Fitting an antibody to a helical surface of greasy patches and charges

A surface that mixes exposed hydrocarbon with charged side chains poses an awkward chemical problem: a binder has to cover the greasy parts without stranding the charges away from water. The target here was such a surface, on the ARM-like domain-containing putative E3 ubiquitin-protein ligase LIN from asterids, and the binder was an antibody Fv. All structures and outcomes below were predicted by computer, with no experimental check.

Target sequence: MKQDNEEEEAVEDWLAKLSASLVTDGKKSFLDSISQCLSCGYREMTKISLTTMVWFSSSLASVPDSEFQLPAFSVLISKLKENLENSEWIEHKILAATSLLNFSKIPDCMNIMLTMASEIAAPLSDLLEENRTAKELYALISQED

Starting antibody: VH: QVQLQESGPGLVAPSQSLSITCTVSGFSLTFSSVNWVRQPPGKGLEWLGMIYSDGDTSYNSALKSRLSISKDNSKSQVFLKMNSLHTDDTARYYCAREDLGIMDYWGQGTTLTVSS VL: DIVLTQSPASLSASVGETVTITCRASGNVFFLVAWYQQKQGKSPQLLVYYMGLLADGVPSRFSGSGSGTQYSLKINSLQPDDFGSYYCQHTIFSRYTFGGGTKLEIK

A model of the two together, with the target as the first chain:
Amino acid sequence: MKQDNEEEEAVEDWLAKLSASLVTDGKKSFLDSISQCLSCGYREMTKISLTTMVWFSSSLASVPDSEFQLPAFSVLISKLKENLENSEWIEHKILAATSLLNFSKIPDCMNIMLTMASEIAAPLSDLLEENRTAKELYALISQED
Amino acid sequence: QVQLQESGPGLVAPSQSLSITCTVSGFSLTFSSVNWVRQPPGKGLEWLGMIYSDGDTSYNSALKSRLSISKDNSKSQVFLKMNSLHTDDTARYYCAREDLGIMDYWGQGTTLTVSS
Amino acid sequence: DIVLTQSPASLSASVGETVTITCRASGNVFFLVAWYQQKQGKSPQLLVYYMGLLADGVPSRFSGSGSGTQYSLKINSLQPDDFGSYYCQHTIFSRYTFGGGTKLEIK
Repeated sequence: MKQDNEEEEAVEDWLAKLSASLVTDGKKSFLDSISQCLSCGYREMTKISLTTMVWFSSSLASVPDSEFQLPAFSVLISKLKENLENSEWIEHKILAATSLLNFSKIPDCMNIMLTMASEIAAPLSDLLEENRTAKELYALISQED
Repeated sequence: QVQLQESGPGLVAPSQSLSITCTVSGFSLTFSSVNWVRQPPGKGLEWLGMIYSDGDTSYNSALKSRLSISKDNSKSQVFLKMNSLHTDDTARYYCAREDLGIMDYWGQGTTLTVSS
Repeated sequence: DIVLTQSPASLSASVGETVTITCRASGNVFFLVAWYQQKQGKSPQLLVYYMGLLADGVPSRFSGSGSGTQYSLKINSLQPDDFGSYYCQHTIFSRYTFGGGTKLEIK
């Protein structure tokens, strides 16, 4: 799983597939590709996918809402939560938390996140001392309303 | 406040080895990655490599055979070692914290001169 | 490895002008481009990340744009403090590289 040559080949293949999906298949194929790699088990490929999610979530104001369905956001948010819960690599957890904090600024996405609030909050507790984004997200998602 | 500071030997003869220390404060090496970048006089930036929070490393492929990055989390120190120095290795060497895939804080750099 | 080619290598402009610096990647970098500013004798500083997000404290006269393999940094209404060198970098992991740099000088 952590072998450098195998991961390098996987990253190059992933980049080709992601590039092709942006050119040929539009936004659904892009979301499918991102979802697949958010759970692929490769350190660098998952890191790239999570970084792309930080970019995507920070840029949502410029993306037409009519081209994405709410179930697609629910899948992405669930995959981000799974990375926050389960990744063995701290940079994945931080990127996932950052993406989730960005999504929380969108009311429909925040509503989705609230349905899994305890599952998001629990893994954040290990990050609070060292990461401002985790601290902010924890405070937001842990409020009892 | 986040700070990084490089210290190194300044002058080294060719074929010898370089060891540069990056001392960090304001953040923990168990939560952040650190990158090494160099800049020859009058030239651009060249990425050398990085160390992840868990100690795993990645290197510039052209330099990989000569580079080693390590750290001591308890001393808040990251180490760059480079073997078989050439005069072309003369540069200012920087360490930088990585956050979200980018280098958000940089040290002031330390100059290495490789001269016979 | 993805190679970044910046242009121009150097540029002269007057205070108040608008300039654009470009960065071309040898492969798709998916908006994961950062720009760094380096003033004479100083360390590089993060300016723009993820194609178009401004780092804290960076004025809005800086803007990034692009997609695929073509990215640009635009500086509106140049100020005296903007002169120096600019570097693009892709943030696709395992193989970080910088562009060759653009030196921005006062005319």

Numbering runs sequentially along each chain, and antibody residues carry a VH or VL label. Each trial was compared with the parent sequence, the best design up to that point.

The first trial combined VH F31N and VL F31L, and the complex was predicted to be far looser than the parent's. VH F31, in CDR-H1, had rested against target I90, L127 and E130, while VL F31, in CDR-L1, lay on target W55. The variant could not be placed with confidence, so lost aromatic packing was only a plausible cause.

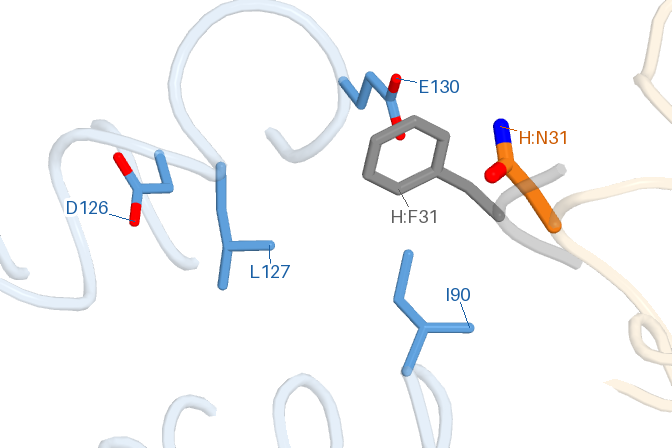
VH F31N near target I90, L127 and E130, with the old side chain gray, the new one orange and target residues blue. Throughout, dashed lines are the polar contacts of just the one model drawn; the text goes by what most predictions agree on, which may be fewer bonds.

VH D54Y with VH D56Q was computed to destabilize the complex severely. Both CDR-H2 aspartates had formed salt bridges with target R43. No reliable binding geometry emerged, probably because neutral replacements left that arginine without a countercharge.

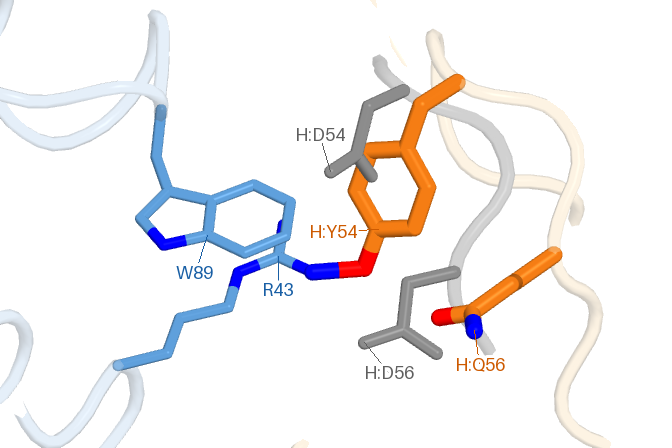
VH D54Y and D56Q near target R43 and W89.

After VH Y52F and VL F93R, predicted affinity was essentially unchanged. VH F52 still packed against target R43 and E91 but, lacking the hydroxyl, lost the hydrogen bond to E44. VL R93, in CDR-L3, kept the phenylalanine's contact with target I48, added E44 and formed a salt bridge with E12. VL F30 also reached target F30. Gains and losses may have cancelled.

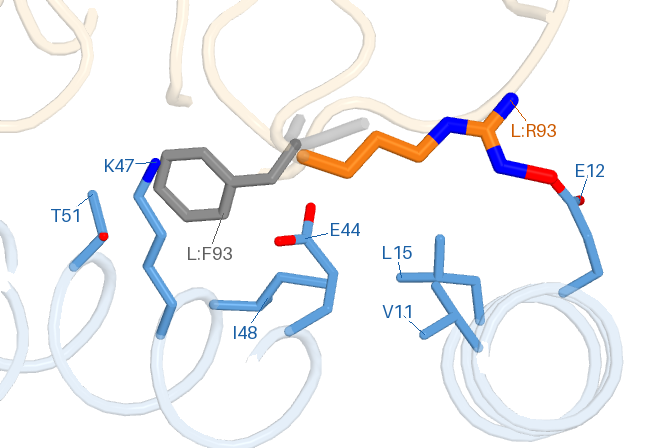
VL F93R near target E12, E44 and I48.

The variant with VH S28T and VL D56Y was modelled as roughly the parent's equal. VH S28 had only grazed target E130, whereas threonine packed and hydrogen-bonded there. VL D56 had brushed target R132, and tyrosine found no lasting partner. These looked like peripheral changes.

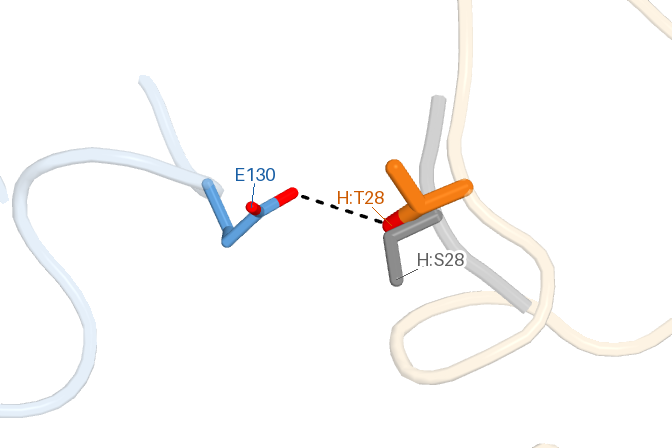
VH S28T beside target E130.

With VH S53N and VH D54N, the complex was expected to be much looser. VH S53 had scarcely met target I90 and E91, but VH D54 had paired with R43. The new geometry was uncertain. Asparagine resembles aspartate without the charge, which suggested that charge mattered, though crowding by VH N53 remained possible.

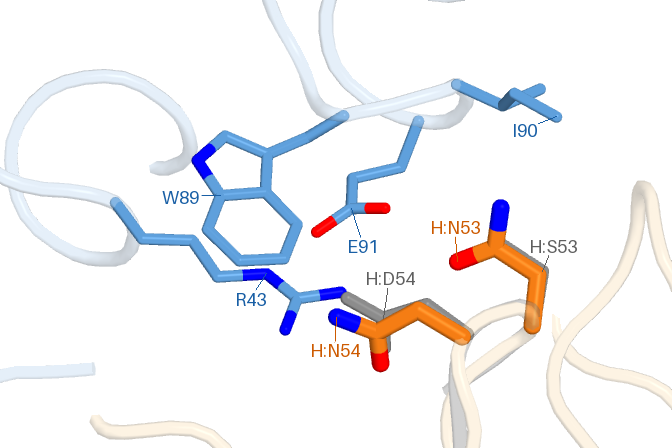
VH S53N and D54N near target R43, I90 and E91.

VH F31W plus VH D54T strongly destabilized the modelled complex, leaving no trustworthy arrangement. A bulkier ring replaced the one on target I90, L127 and E130, while threonine removed a charge that had faced R43. Either could have been responsible.

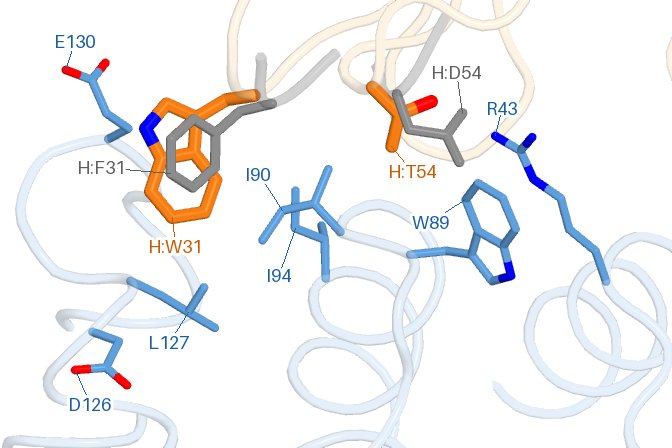
VH F31W and D54T near target R43, I90, L127 and E130.

VL L53I and VL I92L left predicted affinity about where it was. VL residue 53, in CDR-L2, skimmed target S58 in both forms. VL L92 kept the isoleucine's contact with target I48 and added L15. Swapping isomers preserved size and greasiness, which probably explained the tolerance.

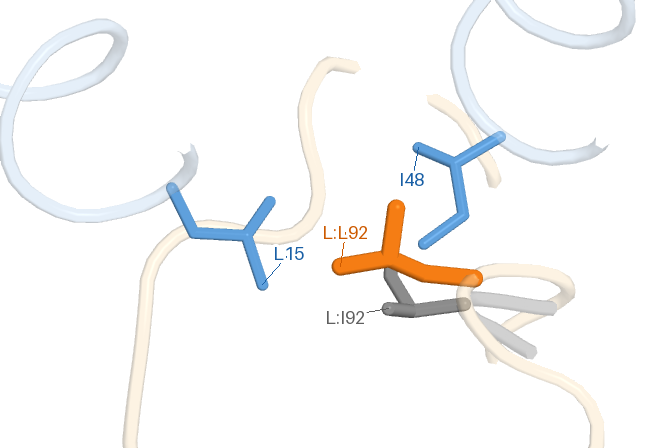
VL I92L beside target L15 and I48.

The variant carrying VH F31Q and VL F93Y behaved as a weaker binder in the predictions. Glutamine still met target I90 and E130 but lost L127. VL Y93 extended its packing from target I48 to V11 and L15, so the polar substitution in VH seemed the likelier culprit.

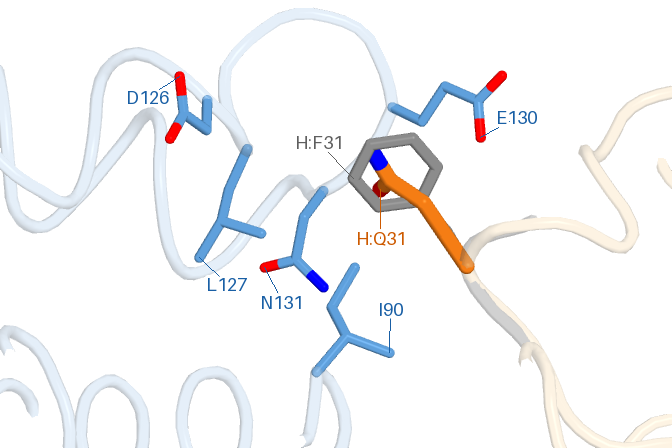
VH F31Q near target I90, L127 and E130.

VH F31L and VH Y52E gave a complex predicted to be far looser, with no dependable structure. Leucine offered the target's I90 and L127 less surface than phenylalanine. Glutamate replaced a ring that had packed on target R43 and E91 and hydrogen-bonded to E44, and it may have been repelled by those two acids.

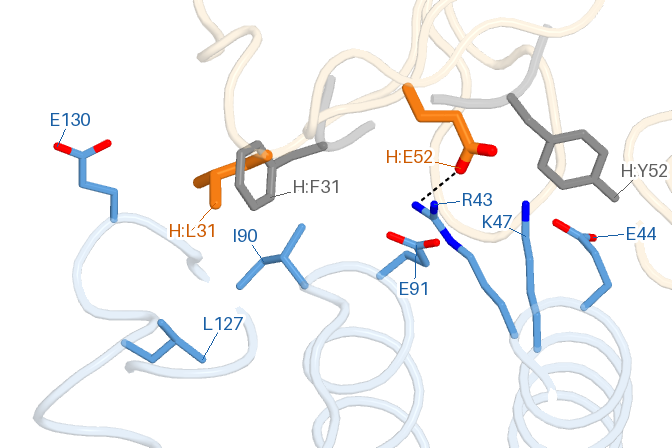
VH F31L and Y52E near target R43, E44, I90, E91 and L127.

VH L100F with VL N28D destabilized the computed complex. VH F100, in CDR-H3, met target L95 and T98 just as leucine had, and VL residue 28 stayed at the fringe of target S19. VL L53 even gained packing on target S58. The contacts did not explain the decline.

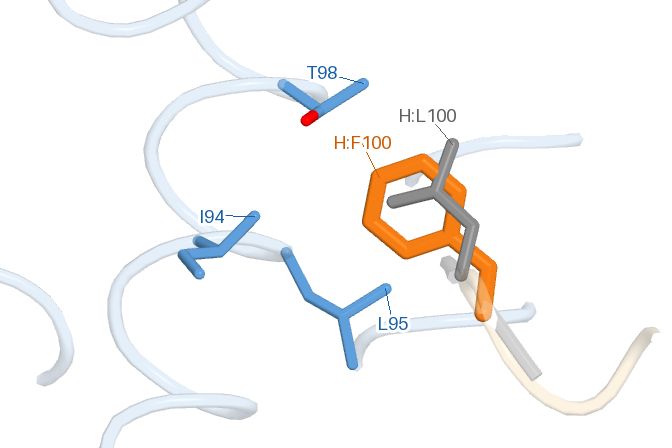
VH L100F beside target I94, L95 and T98.

Predicted affinity fell sharply after VL Y50K and VL R95P. The CDR-L2 tyrosine had covered target T51, V54 and W55, and the CDR-L3 arginine had formed a salt bridge with E8. The variant's placement was unreliable. Lysine may have suited that largely nonpolar patch poorly, while proline removed a charge and could have bent its loop.

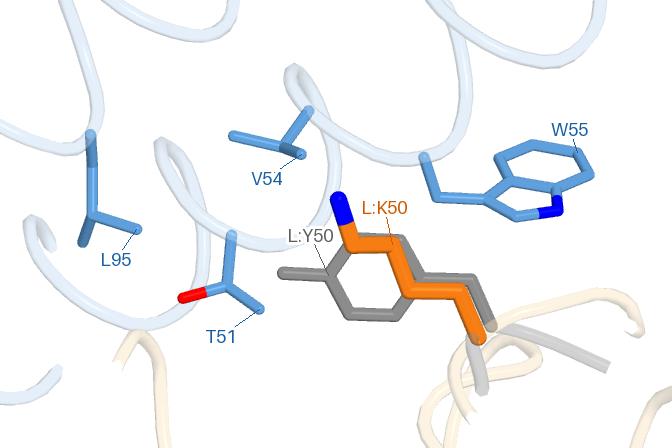
VL Y50K near target T51, V54 and W55.

The VH F31S and VL S94T variant was modelled as a poorer binder. Serine hydrogen-bonded to target E130 but gave up I90 and L127. VL T94 packed on target E44, which its predecessor had hardly reached, while VL F93 slipped off target I48. The new polar contact apparently could not repay the lost hydrophobic ones.

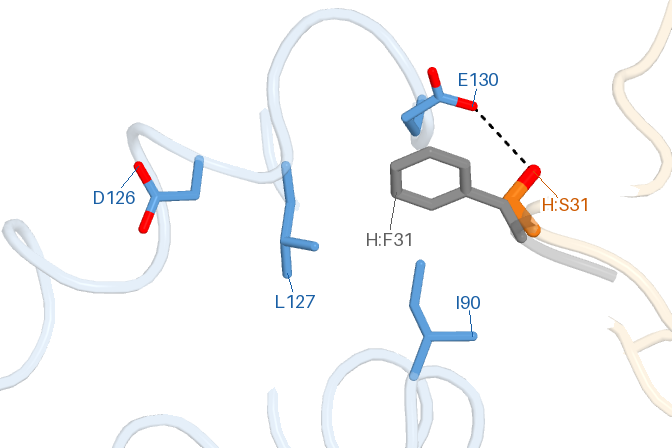
VH F31S near target I90, L127 and E130.

With VH F31R and VL F31L, the complex was expected to be much looser. Arginine packed on target I90 and E130, formed a salt bridge with E130 and hydrogen-bonded to the D126 backbone, but lost L127. VL L31 stayed on target W55. Losing L127 may have mattered again, although VL F31L, shared with the first trial, could also have contributed.

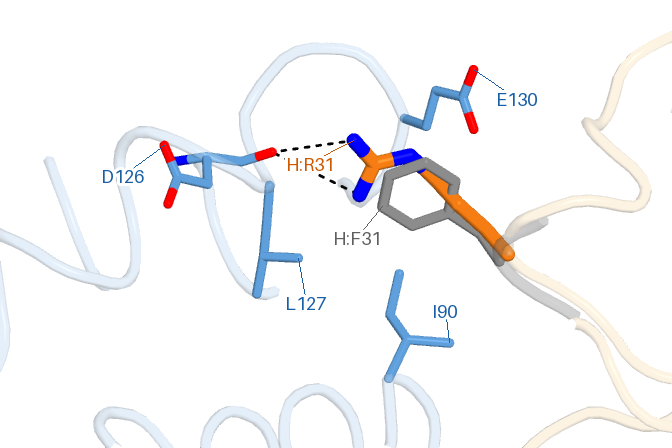
VH F31R near target I90, D126, L127 and E130.

VL L53K with VL I92W was computed to stabilize the complex. Lysine packed on target S58, which leucine had only brushed. Tryptophan took over the contact with target I48, while VL F30 let go of target L15. The longer side chain and broader ring may have covered more surface, though their effects were not separated. Both edits entered the parent sequence.

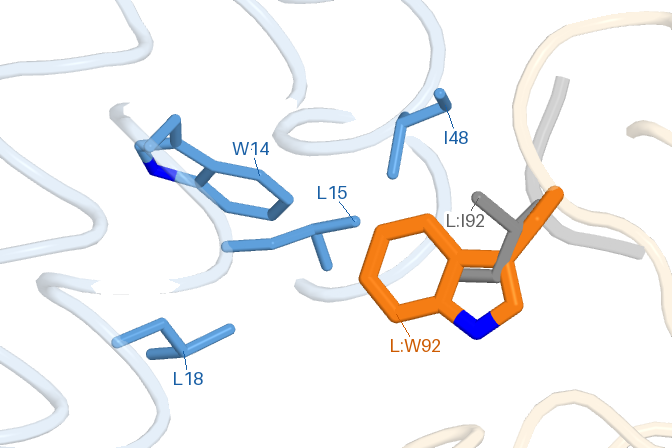
VL I92W near target L15, L18 and I48.

Against this new parent, VL F31I and VL L32F improved predicted affinity. VL I31 retained target W55, and VL F32 added target I48 to leucine's contact with T51. The antibody shifted, with VL N28 hydrogen-bonding to target S19 and VL F30 gaining T52 and W55. Moving the ring one position along may have seated CDR-L1 better. Both edits were kept.

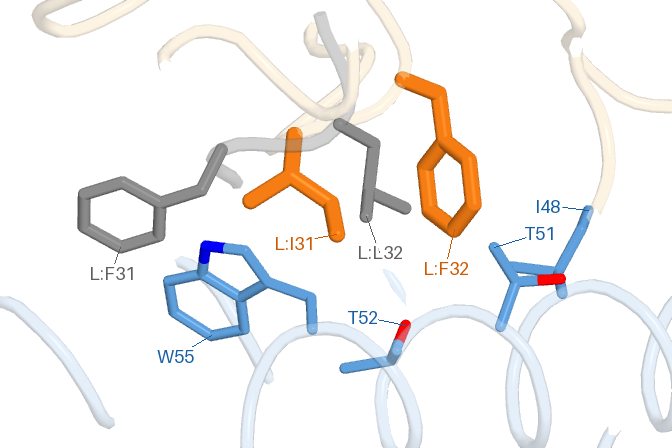
VL F31I and L32F near target I48, T51, T52 and W55.

That design, carrying VL F31I, L32F, L53K and I92W with VH untouched, was the best overall. It was predicted to bind better than the starting antibody, with a confidently modelled interface.

Final antibody: VH: QVQLQESGPGLVAPSQSLSITCTVSGFSLTFSSVNWVRQPPGKGLEWLGMIYSDGDTSYNSALKSRLSISKDNSKSQVFLKMNSLHTDDTARYYCAREDLGIMDYWGQGTTLTVSS VL: DIVLTQSPASLSASVGETVTITCRASGNVFIFVAWYQQKQGKSPQLLVYYMGKLADGVPSRFSGSGSGTQYSLKINSLQPDDFGSYYCQHTWFSRYTFGGGTKLEIK

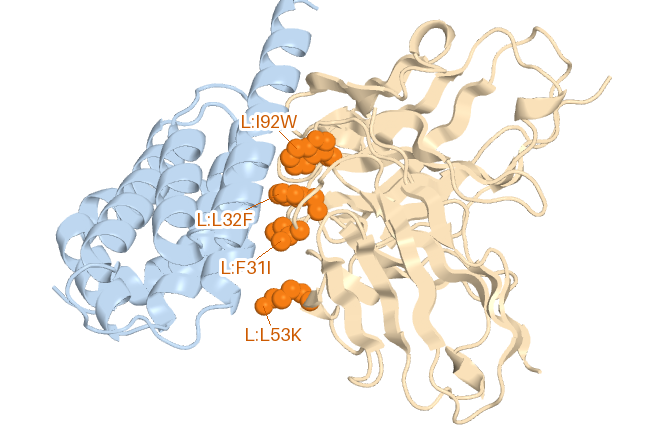
The final complex, with the target pale blue, the antibody pale orange and the side chains changed from the start as orange spheres.

The predictions favored broad hydrophobic coverage from VL. In the final model, VL W92 covered target V11, L15 and I48, with VL F32 and F93 also meeting I48. VL F30 lay on target L18, L22, T52 and W55, and VL I31 and Y50 joined it on W55. Around these, VL N28, K53, S94 and Y96 hydrogen-bonded to target S19, S58, E44 and K47, respectively.

On VH, the predictions favored the original chemistry: phenylalanine at 31 for target I90 and L127, an aromatic ring at 52, aspartates at 54 and 56 for target R43, and leucine at 100 for target L95 and T98. VH E98, never edited, paired with target K47. Because edits always came in pairs, these preferences remain inferences. The changes to avoid appeared to be neutralizing the acids facing R43, putting charges in place of VH Y52 or VL Y50, and trading the VH F31 ring for polar contacts.